Side-chain replacements in a nanobody against CHCHD7

The target is human coiled-coil-helix-coiled-coil-helix domain-containing protein 7 (CHCHD7), a small mitochondrial protein. The site is mostly helical, with some loop residues, and mixes arginines with hydrophobic and small polar side chains.

Target sequence: MPSVTQRLRDPDINPCLSESDASTRCLDENNYDRERCSTYFLRYKNCRRFWNSIVMQRRKNGVKPFMPTAAERDEILRAVGNMPY

Starting nanobody (VHH, 122 residues): EVQLVESGGGLVQPGRSLTLSCAASGFTFSSYYMGWYRQAPGKQRELVALISSGSTMYADSVKGRFTISRDNAKNSIYLQMNSLRPEDTALYYCAKPEYDWTYWAEFGMDYWGQGTQVTVSS

Here is the predicted structure of the unmutated complex.
Amino acid sequence: MPSVTQRLRDPDINPCLSESDASTRCLDENNYDRERCSTYFLRYKNCRRFWNSIVMQRRKNGVKPFMPTAAERDEILRAVGNMPY
Amino acid sequence: EVQLVESGGGLVQPGRSLTLSCAASGFTFSSYYMGWYRQAPGKQRELVALISSGSTMYADSVKGRFTISRDNAKNSIYLQMNSLRPEDTALYYCAKPEYDWTYWAEFGMDYWGQGTQVTVSS
Repeated sequence: MPSVTQRLRDPDINPCLSESDASTRCLDENNYDRERCSTYFLRYKNCRRFWNSIVMQRRKNGVKPFMPTAAERDEILRAVGNMPY
Repeated sequence: EVQLVESGGGLVQPGRSLTLSCAASGFTFSSYYMGWYRQAPGKQRELVALISSGSTMYADSVKGRFTISRDNAKNSIYLQMNSLRPEDTALYYCAKPEYDWTYWAEFGMDYWGQGTQVTVSS
């Protein structure tokens, strides 16, 4: 059974892994000064908001898996055109 | 309205045990990852334990001493704290993310309880 840490690092489960890593890196590099990292936190929040909208659409339509896999997310982002977060 | 209410804190001697509870309402409880965090005076809030439907994760400082659990029928999570040390003295918070598929670090938790104080001293 995969650990919680392994599930957090699985790109098919966590669509915002790069954004959360960037936020953590910012805190580490800035002595945990949260005000200096607000842009990274915002990007992470926007990432989660965007993929939640997709999850909600797929739940409504019965499309599984509800969280798109990494490959499916690449296709969705290409169709959107501009990066939504 | 999402509400998280912690209880069970108190003053205890080193080596003793406490059980914290977090009663949750205003959301579909069973689908969310949830966590316990703590904040000692003058320190950053830190992760203590996370729980999903089938997995748990613990900070290294509490592994083997603390156990997180959940009861979906009671919409509650618990933290069993054994072998308490003065270093465990802190305000303990229950937290959840906005969305049921996320449960990442402190900056990713969106809802917090008011906390319950645990004080370990002789």

All structures and binding changes described here are computed predictions, not experimental observations. Numbering runs sequentially along each chain and follows no antibody scheme. Each candidate is built on the best design so far, the baseline, and compared with it.

The first candidate changes the binder's CDR3 loop. With p.Trp104Met and p.Phe107Gln, the binder is expected to bind about as tightly as the start. Met104 rests against target Leu8, as the tryptophan does. Phe107 lies against target Ser20, Ser23, Leu27, Phe41 and Tyr44, whereas glutamine keeps the aromatic neighbours and hydrogen-bonds to Ser23, Thr24 and the Ser20 backbone. The pose shifts, and the new polar bonds may offset the lost packing. The start remains the baseline.

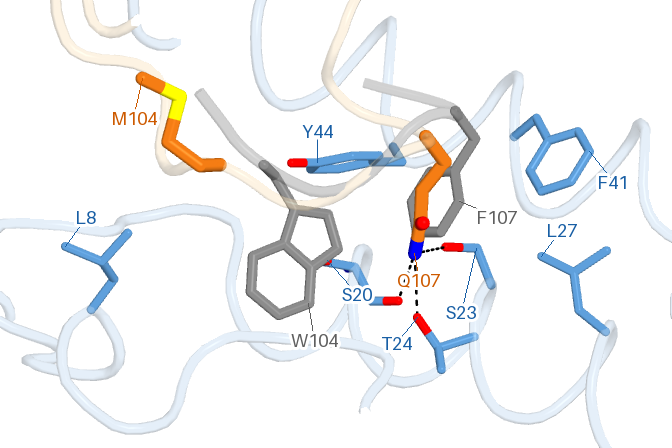
Binder p.Trp104Met and p.Phe107Gln, with old side chains in gray, new ones in orange and target residues, including Leu8, Ser23 and Phe41, in blue. Here and below, any dashes link polar atoms that lie close in one sampled model; only those that persist from model to model count as bonds in the text.

Under p.Ala105Ser and p.Gly108Lys, both in CDR3, predicted affinity goes down sharply. In the baseline, Ala105 has no stable partner and the Gly108 backbone hydrogen-bonds to target Arg48. The candidate cannot be placed reliably and is dropped. A long, positive lysine beside that arginine is a plausible culprit, but the two replacements are not separated.

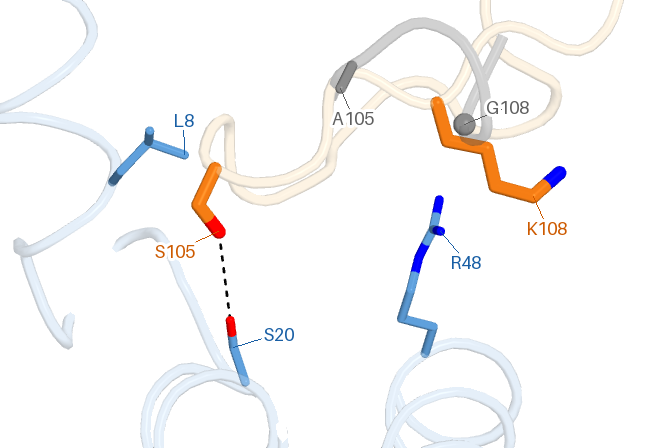
Binder p.Ala105Ser and p.Gly108Lys with target Leu8, Ser20 and Arg48, the old binder overlaid on the new pose.

By the model's reckoning, the p.Ala105Asn candidate is about as good a binder as the baseline. Unlike alanine, asparagine reaches target Thr5, Arg7 and Tyr44, hydrogen-bonding to Thr5 and Tyr44. However, the pose moves, binder Trp104 leaves target Leu8, and binder Glu106 loses its salt bridge to target Arg34. Gains and losses seem to cancel, and the replacement is not kept.

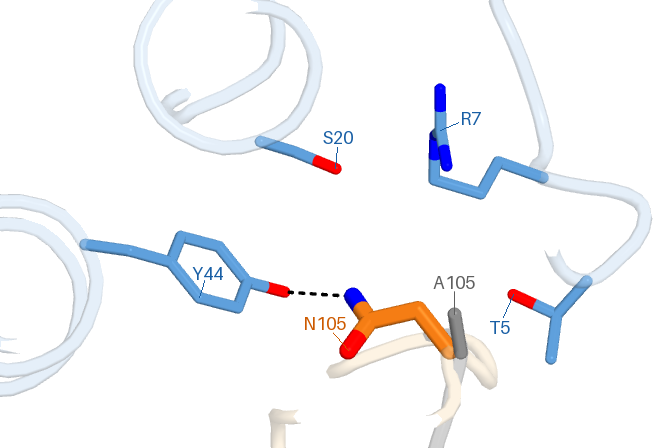
Binder p.Ala105Asn with target Thr5, Arg7, Ser20 and Tyr44.

With p.Thr102Asp and p.Ala105Asp in CDR3, the binder is expected to bind more tightly. Thr102 simply leans on target Arg48, while Asp102 forms a salt bridge with it. In the shifted pose, Asp105 hydrogen-bonds to target Ser20 and Tyr44 and lies against the tyrosine. Carboxylates suit both a positive arginine and hydroxyl donors, so either replacement could be responsible. Both enter the baseline.

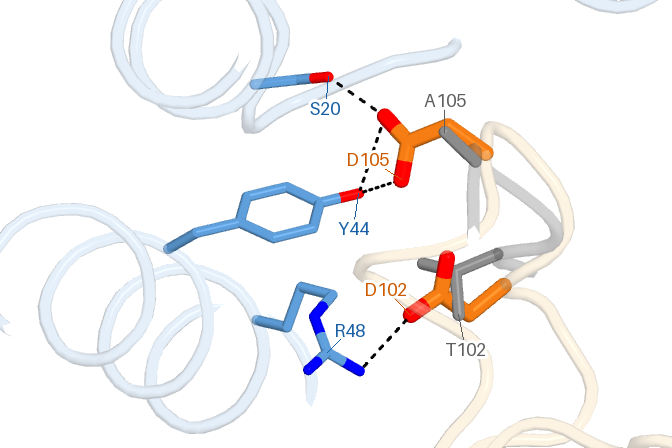
Binder p.Thr102Asp and p.Ala105Asp with target Ser20, Tyr44 and Arg48.

Under p.Glu106Trp, modelled affinity holds steady. This CDR3 position trades its salt bridge with target Arg34 for packing against Arg34 and Leu27, while binder Phe107 loses touch with that leucine. It looks like an even exchange, and Glu106 stays.

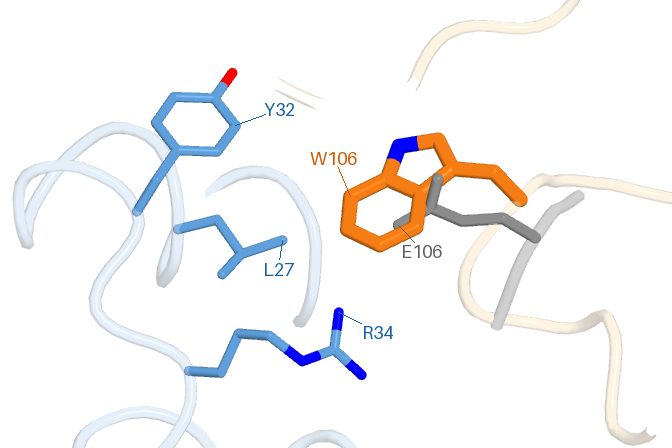
Binder p.Glu106Trp with target Leu27, Tyr32 and Arg34.

The model rates the p.Phe107Val candidate roughly level with the baseline. Valine still meets target Ser23, Phe41 and Tyr44, but gives up Thr24, Leu27 and a backbone hydrogen bond to Arg48. A new salt bridge from binder Asp110 to target Lys45 may compensate. The ring appears dispensable, though the baseline is unchanged.

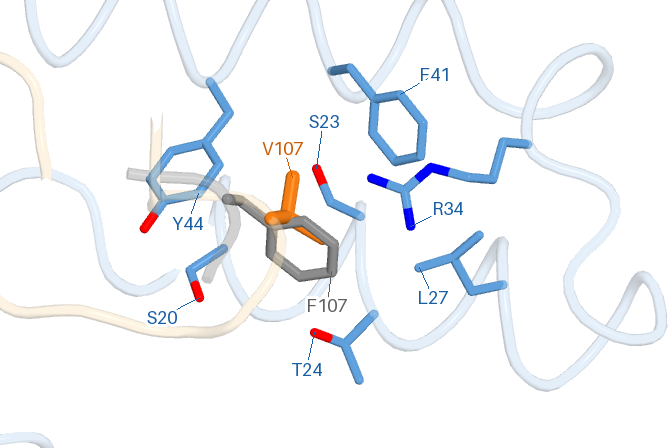
Binder p.Phe107Val with target residues including Ser23, Leu27, Phe41 and Tyr44.

With p.Phe107Ile, binding is predicted to be tighter. Isoleucine keeps the phenylalanine's contacts with target Ser23, Leu27, Phe41 and Tyr44, though not Thr24 or Arg48. One carbon larger than valine, it reaches the leucine that valine misses. Its branched shape may fit better than a flat ring, but the contacts alone do not explain the advantage over phenylalanine. Ile107 is carried forward.

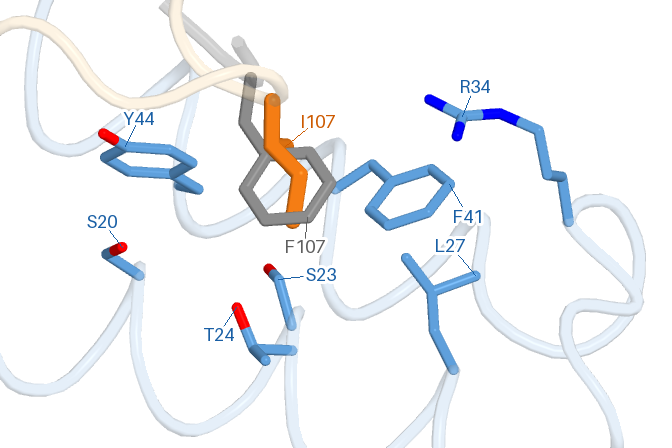
Binder p.Phe107Ile with target residues including Ser23, Leu27, Phe41 and Tyr44.

Under p.Trp104Tyr and p.Asp105Leu, computed affinity goes down. Tyr104 keeps target Leu8 and adds Tyr44, Arg48 and a hydrogen bond to Asn14. Leu105 turns to target Leu8, its side chain unable to make the aspartate's hydrogen bonds to Ser20 and Tyr44. Binder Ile107 also comes away from target Ser23, Leu27 and Phe41. These losses probably outweigh the tyrosine's additions, and neither replacement is kept.

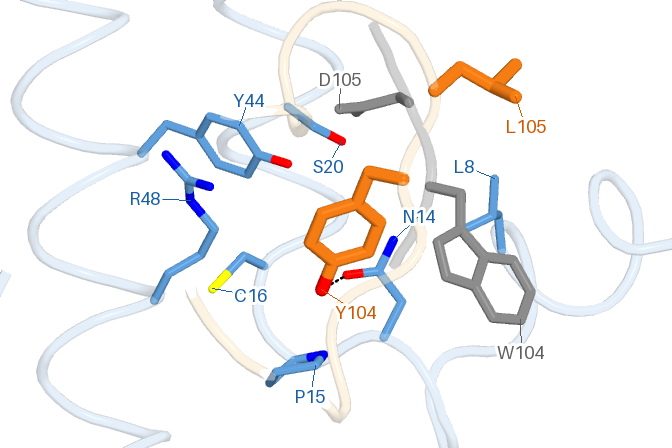
Binder p.Trp104Tyr and p.Asp105Leu with target residues including Leu8, Asn14, Ser20 and Tyr44.

By the model's reckoning, the candidate with p.Trp104Ile and p.Asp105Thr is a weaker binder than the baseline. Ile104 only grazes target Leu8, and Thr105 brushes target Ser20 and Tyr44 without the former hydrogen bonds. The pose shifts, and binder Ile107 loses target Leu27. Both new side chains may lack the reach for their partners. The baseline stands.

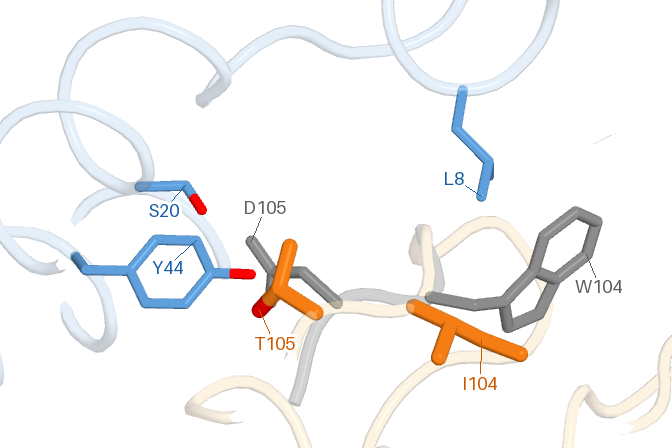
Binder p.Trp104Ile and p.Asp105Thr with target Leu8, Ser20 and Tyr44.

With p.Met57Glu in CDR2 and p.Tyr99Gln in CDR3, the binder is expected to bind far less tightly. In the baseline, Met57 covers target Val4 and Leu8, and Tyr99 lies along target Arg48, Arg49 and Asn52. No trustworthy pose emerges for the candidate, which is set aside. A charge against hydrophobic residues could be costly, as could the loss of a broad ring.

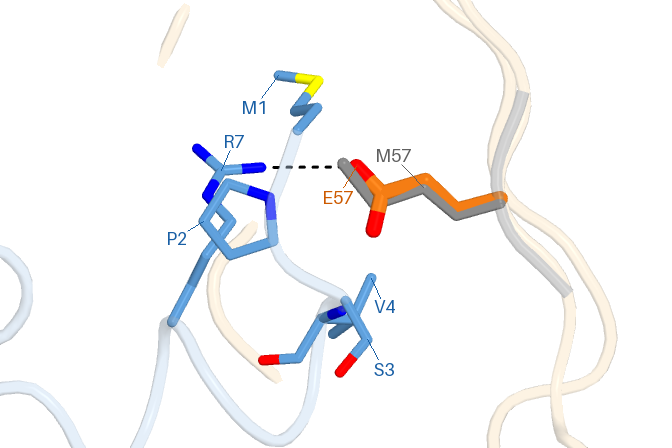
Binder p.Met57Glu with target residues including Val4 and Arg7, the old binder overlaid on the new pose.

Under p.Met57Leu and p.Trp104Phe, predicted affinity goes up. Leu57 stays on target Val4 and exchanges Leu8 for Arg7. Where Trp104 meets only target Leu8, Phe104 also settles against the loop residues Ile13, Asn14 and Pro15. The smaller ring may fit this corner better, although the leucine's share is unknown. Both join the baseline.

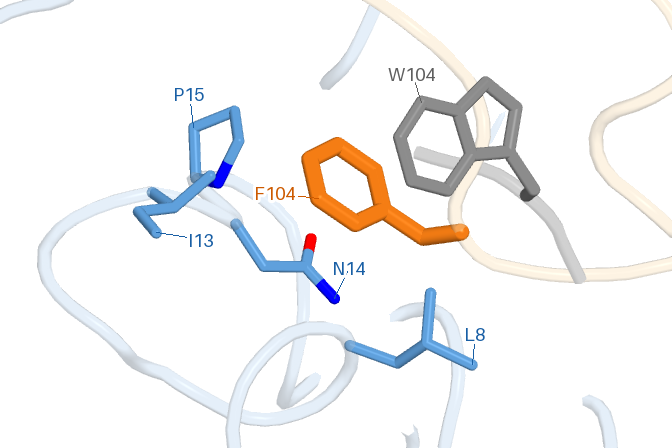
Binder p.Trp104Phe with target Leu8, Ile13, Asn14 and Pro15.

The model makes the candidate with p.Ser55Tyr and p.Phe104Thr a weaker binder than the baseline. In CDR2, Ser55 has no lasting contact, whereas Tyr55 reaches target Val4 and Arg7. Thr104 keeps target Leu8 but lets go of Ile13, Asn14 and Pro15. Losing that loop plausibly costs more than the tyrosine adds, and the pair is discarded.

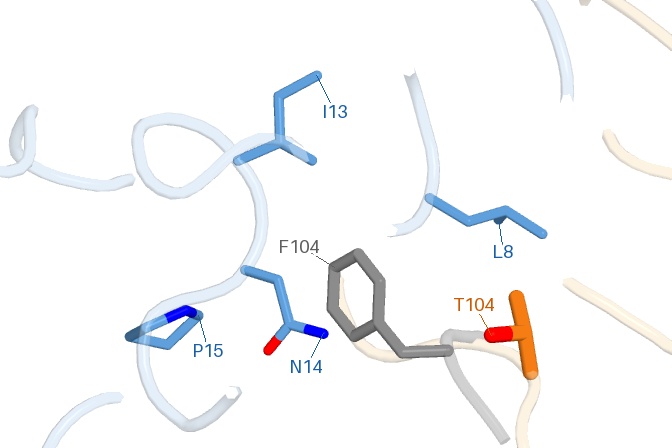
Binder p.Phe104Thr with target Leu8, Ile13, Asn14 and Pro15.

With p.Tyr58Trp and p.Asp102Trp, much looser binding is expected. In CDR2, Tyr58 skims target Val4, while Trp58 sits on target Met1. Trp102 lies against target Cys16, Tyr44 and Arg48 but cannot form the aspartate's salt bridge, and binder Ile107 loses target Ser23 and Leu27. Lost charge pairing and added bulk at 102 are likely causes, though Trp58 may contribute. Neither is retained.

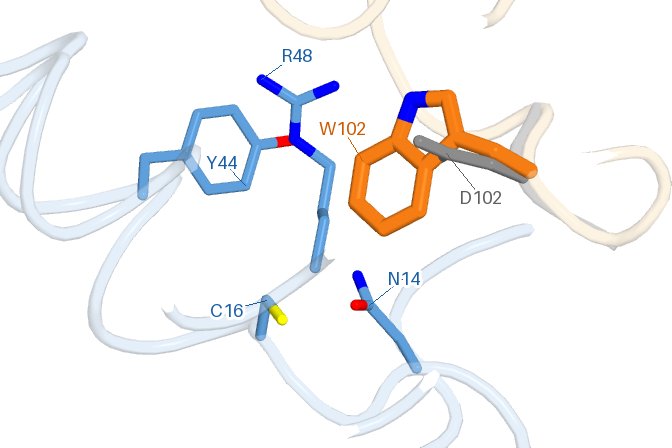
Binder p.Asp102Trp with target Asn14, Cys16, Tyr44 and Arg48.

Under p.Trp101Leu and p.Tyr103Gln in CDR3, computed affinity falls steeply. Baseline Trp101 spans target Pro15, Arg48, Asn52, Val55 and Met67 and hydrogen-bonds to Asn52, while Tyr103 rests on target Leu8. The candidate has no dependable pose and is not kept. Leucine lacks the indole's breadth and hydrogen-bond donor, which may matter, but so may the missing tyrosine ring.

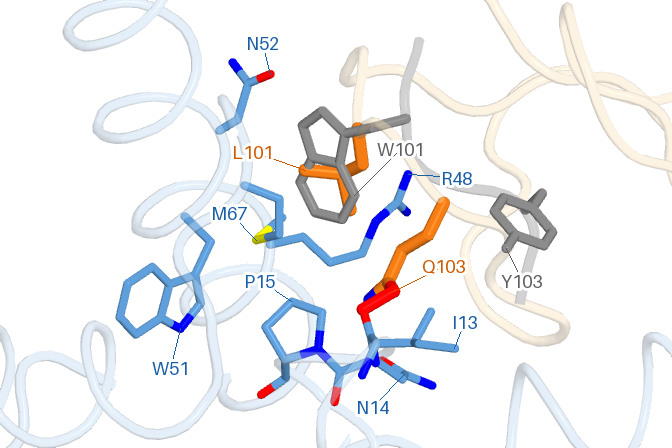
Binder p.Trp101Leu and p.Tyr103Gln with target residues including Pro15, Arg48, Asn52 and Met67, the old binder overlaid on the new pose.

The best design of the series carries p.Met57Leu, p.Thr102Asp, p.Trp104Phe, p.Ala105Asp and p.Phe107Ile. It is predicted to bind far better than the start, with a confidently modelled interface.

Its sequence: EVQLVESGGGLVQPGRSLTLSCAASGFTFSSYYMGWYRQAPGKQRELVALISSGSTLYADSVKGRFTISRDNAKNSIYLQMNSLRPEDTALYYCAKPEYDWDYFDEIGMDYWGQGTQVTVSS

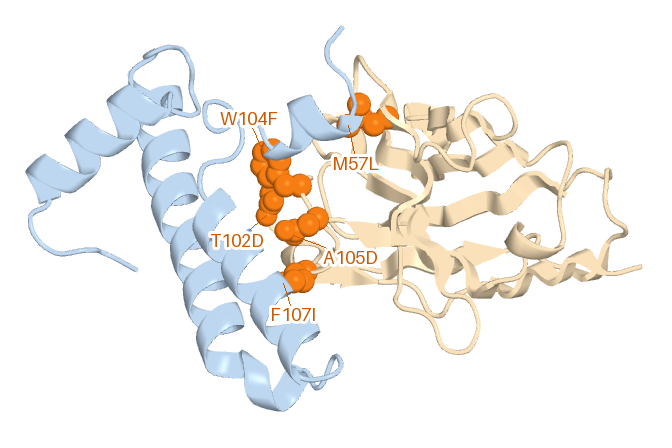
The whole final complex, with the target in pale blue, the binder in pale orange and side chains that differ from the start as orange spheres.

For this target, the predictions favor an interface carried by a CDR3 that combines acidic and hydrophobic side chains. Binder Asp100 pairs with target Arg59, Asp102 and Asp110 with target Arg48, and Asp105 with target Ser20 and Tyr44. Binder Glu106 pairs with target Arg34, though tryptophan serves about as well there. For packing, the favored binder residues are aromatics at 99, 101 and 103, phenylalanine at 104 against target Leu8 and the nearby loop, and isoleucine at 107 against target Leu27, Phe41 and Tyr44. In CDR2, a hydrophobic Leu57 covers target Val4.

The warnings all come from paired replacements, so each is tentative. The predictions argue against removing the binder's rings at 99, 101 and 103, putting isoleucine or threonine at 104, giving up the aspartates at 102 and 105, or placing glutamate at 57 or lysine at Gly108. Extra contacts from a larger side chain are no guarantee of a predicted gain, especially when Ile107 is drawn away from its patch.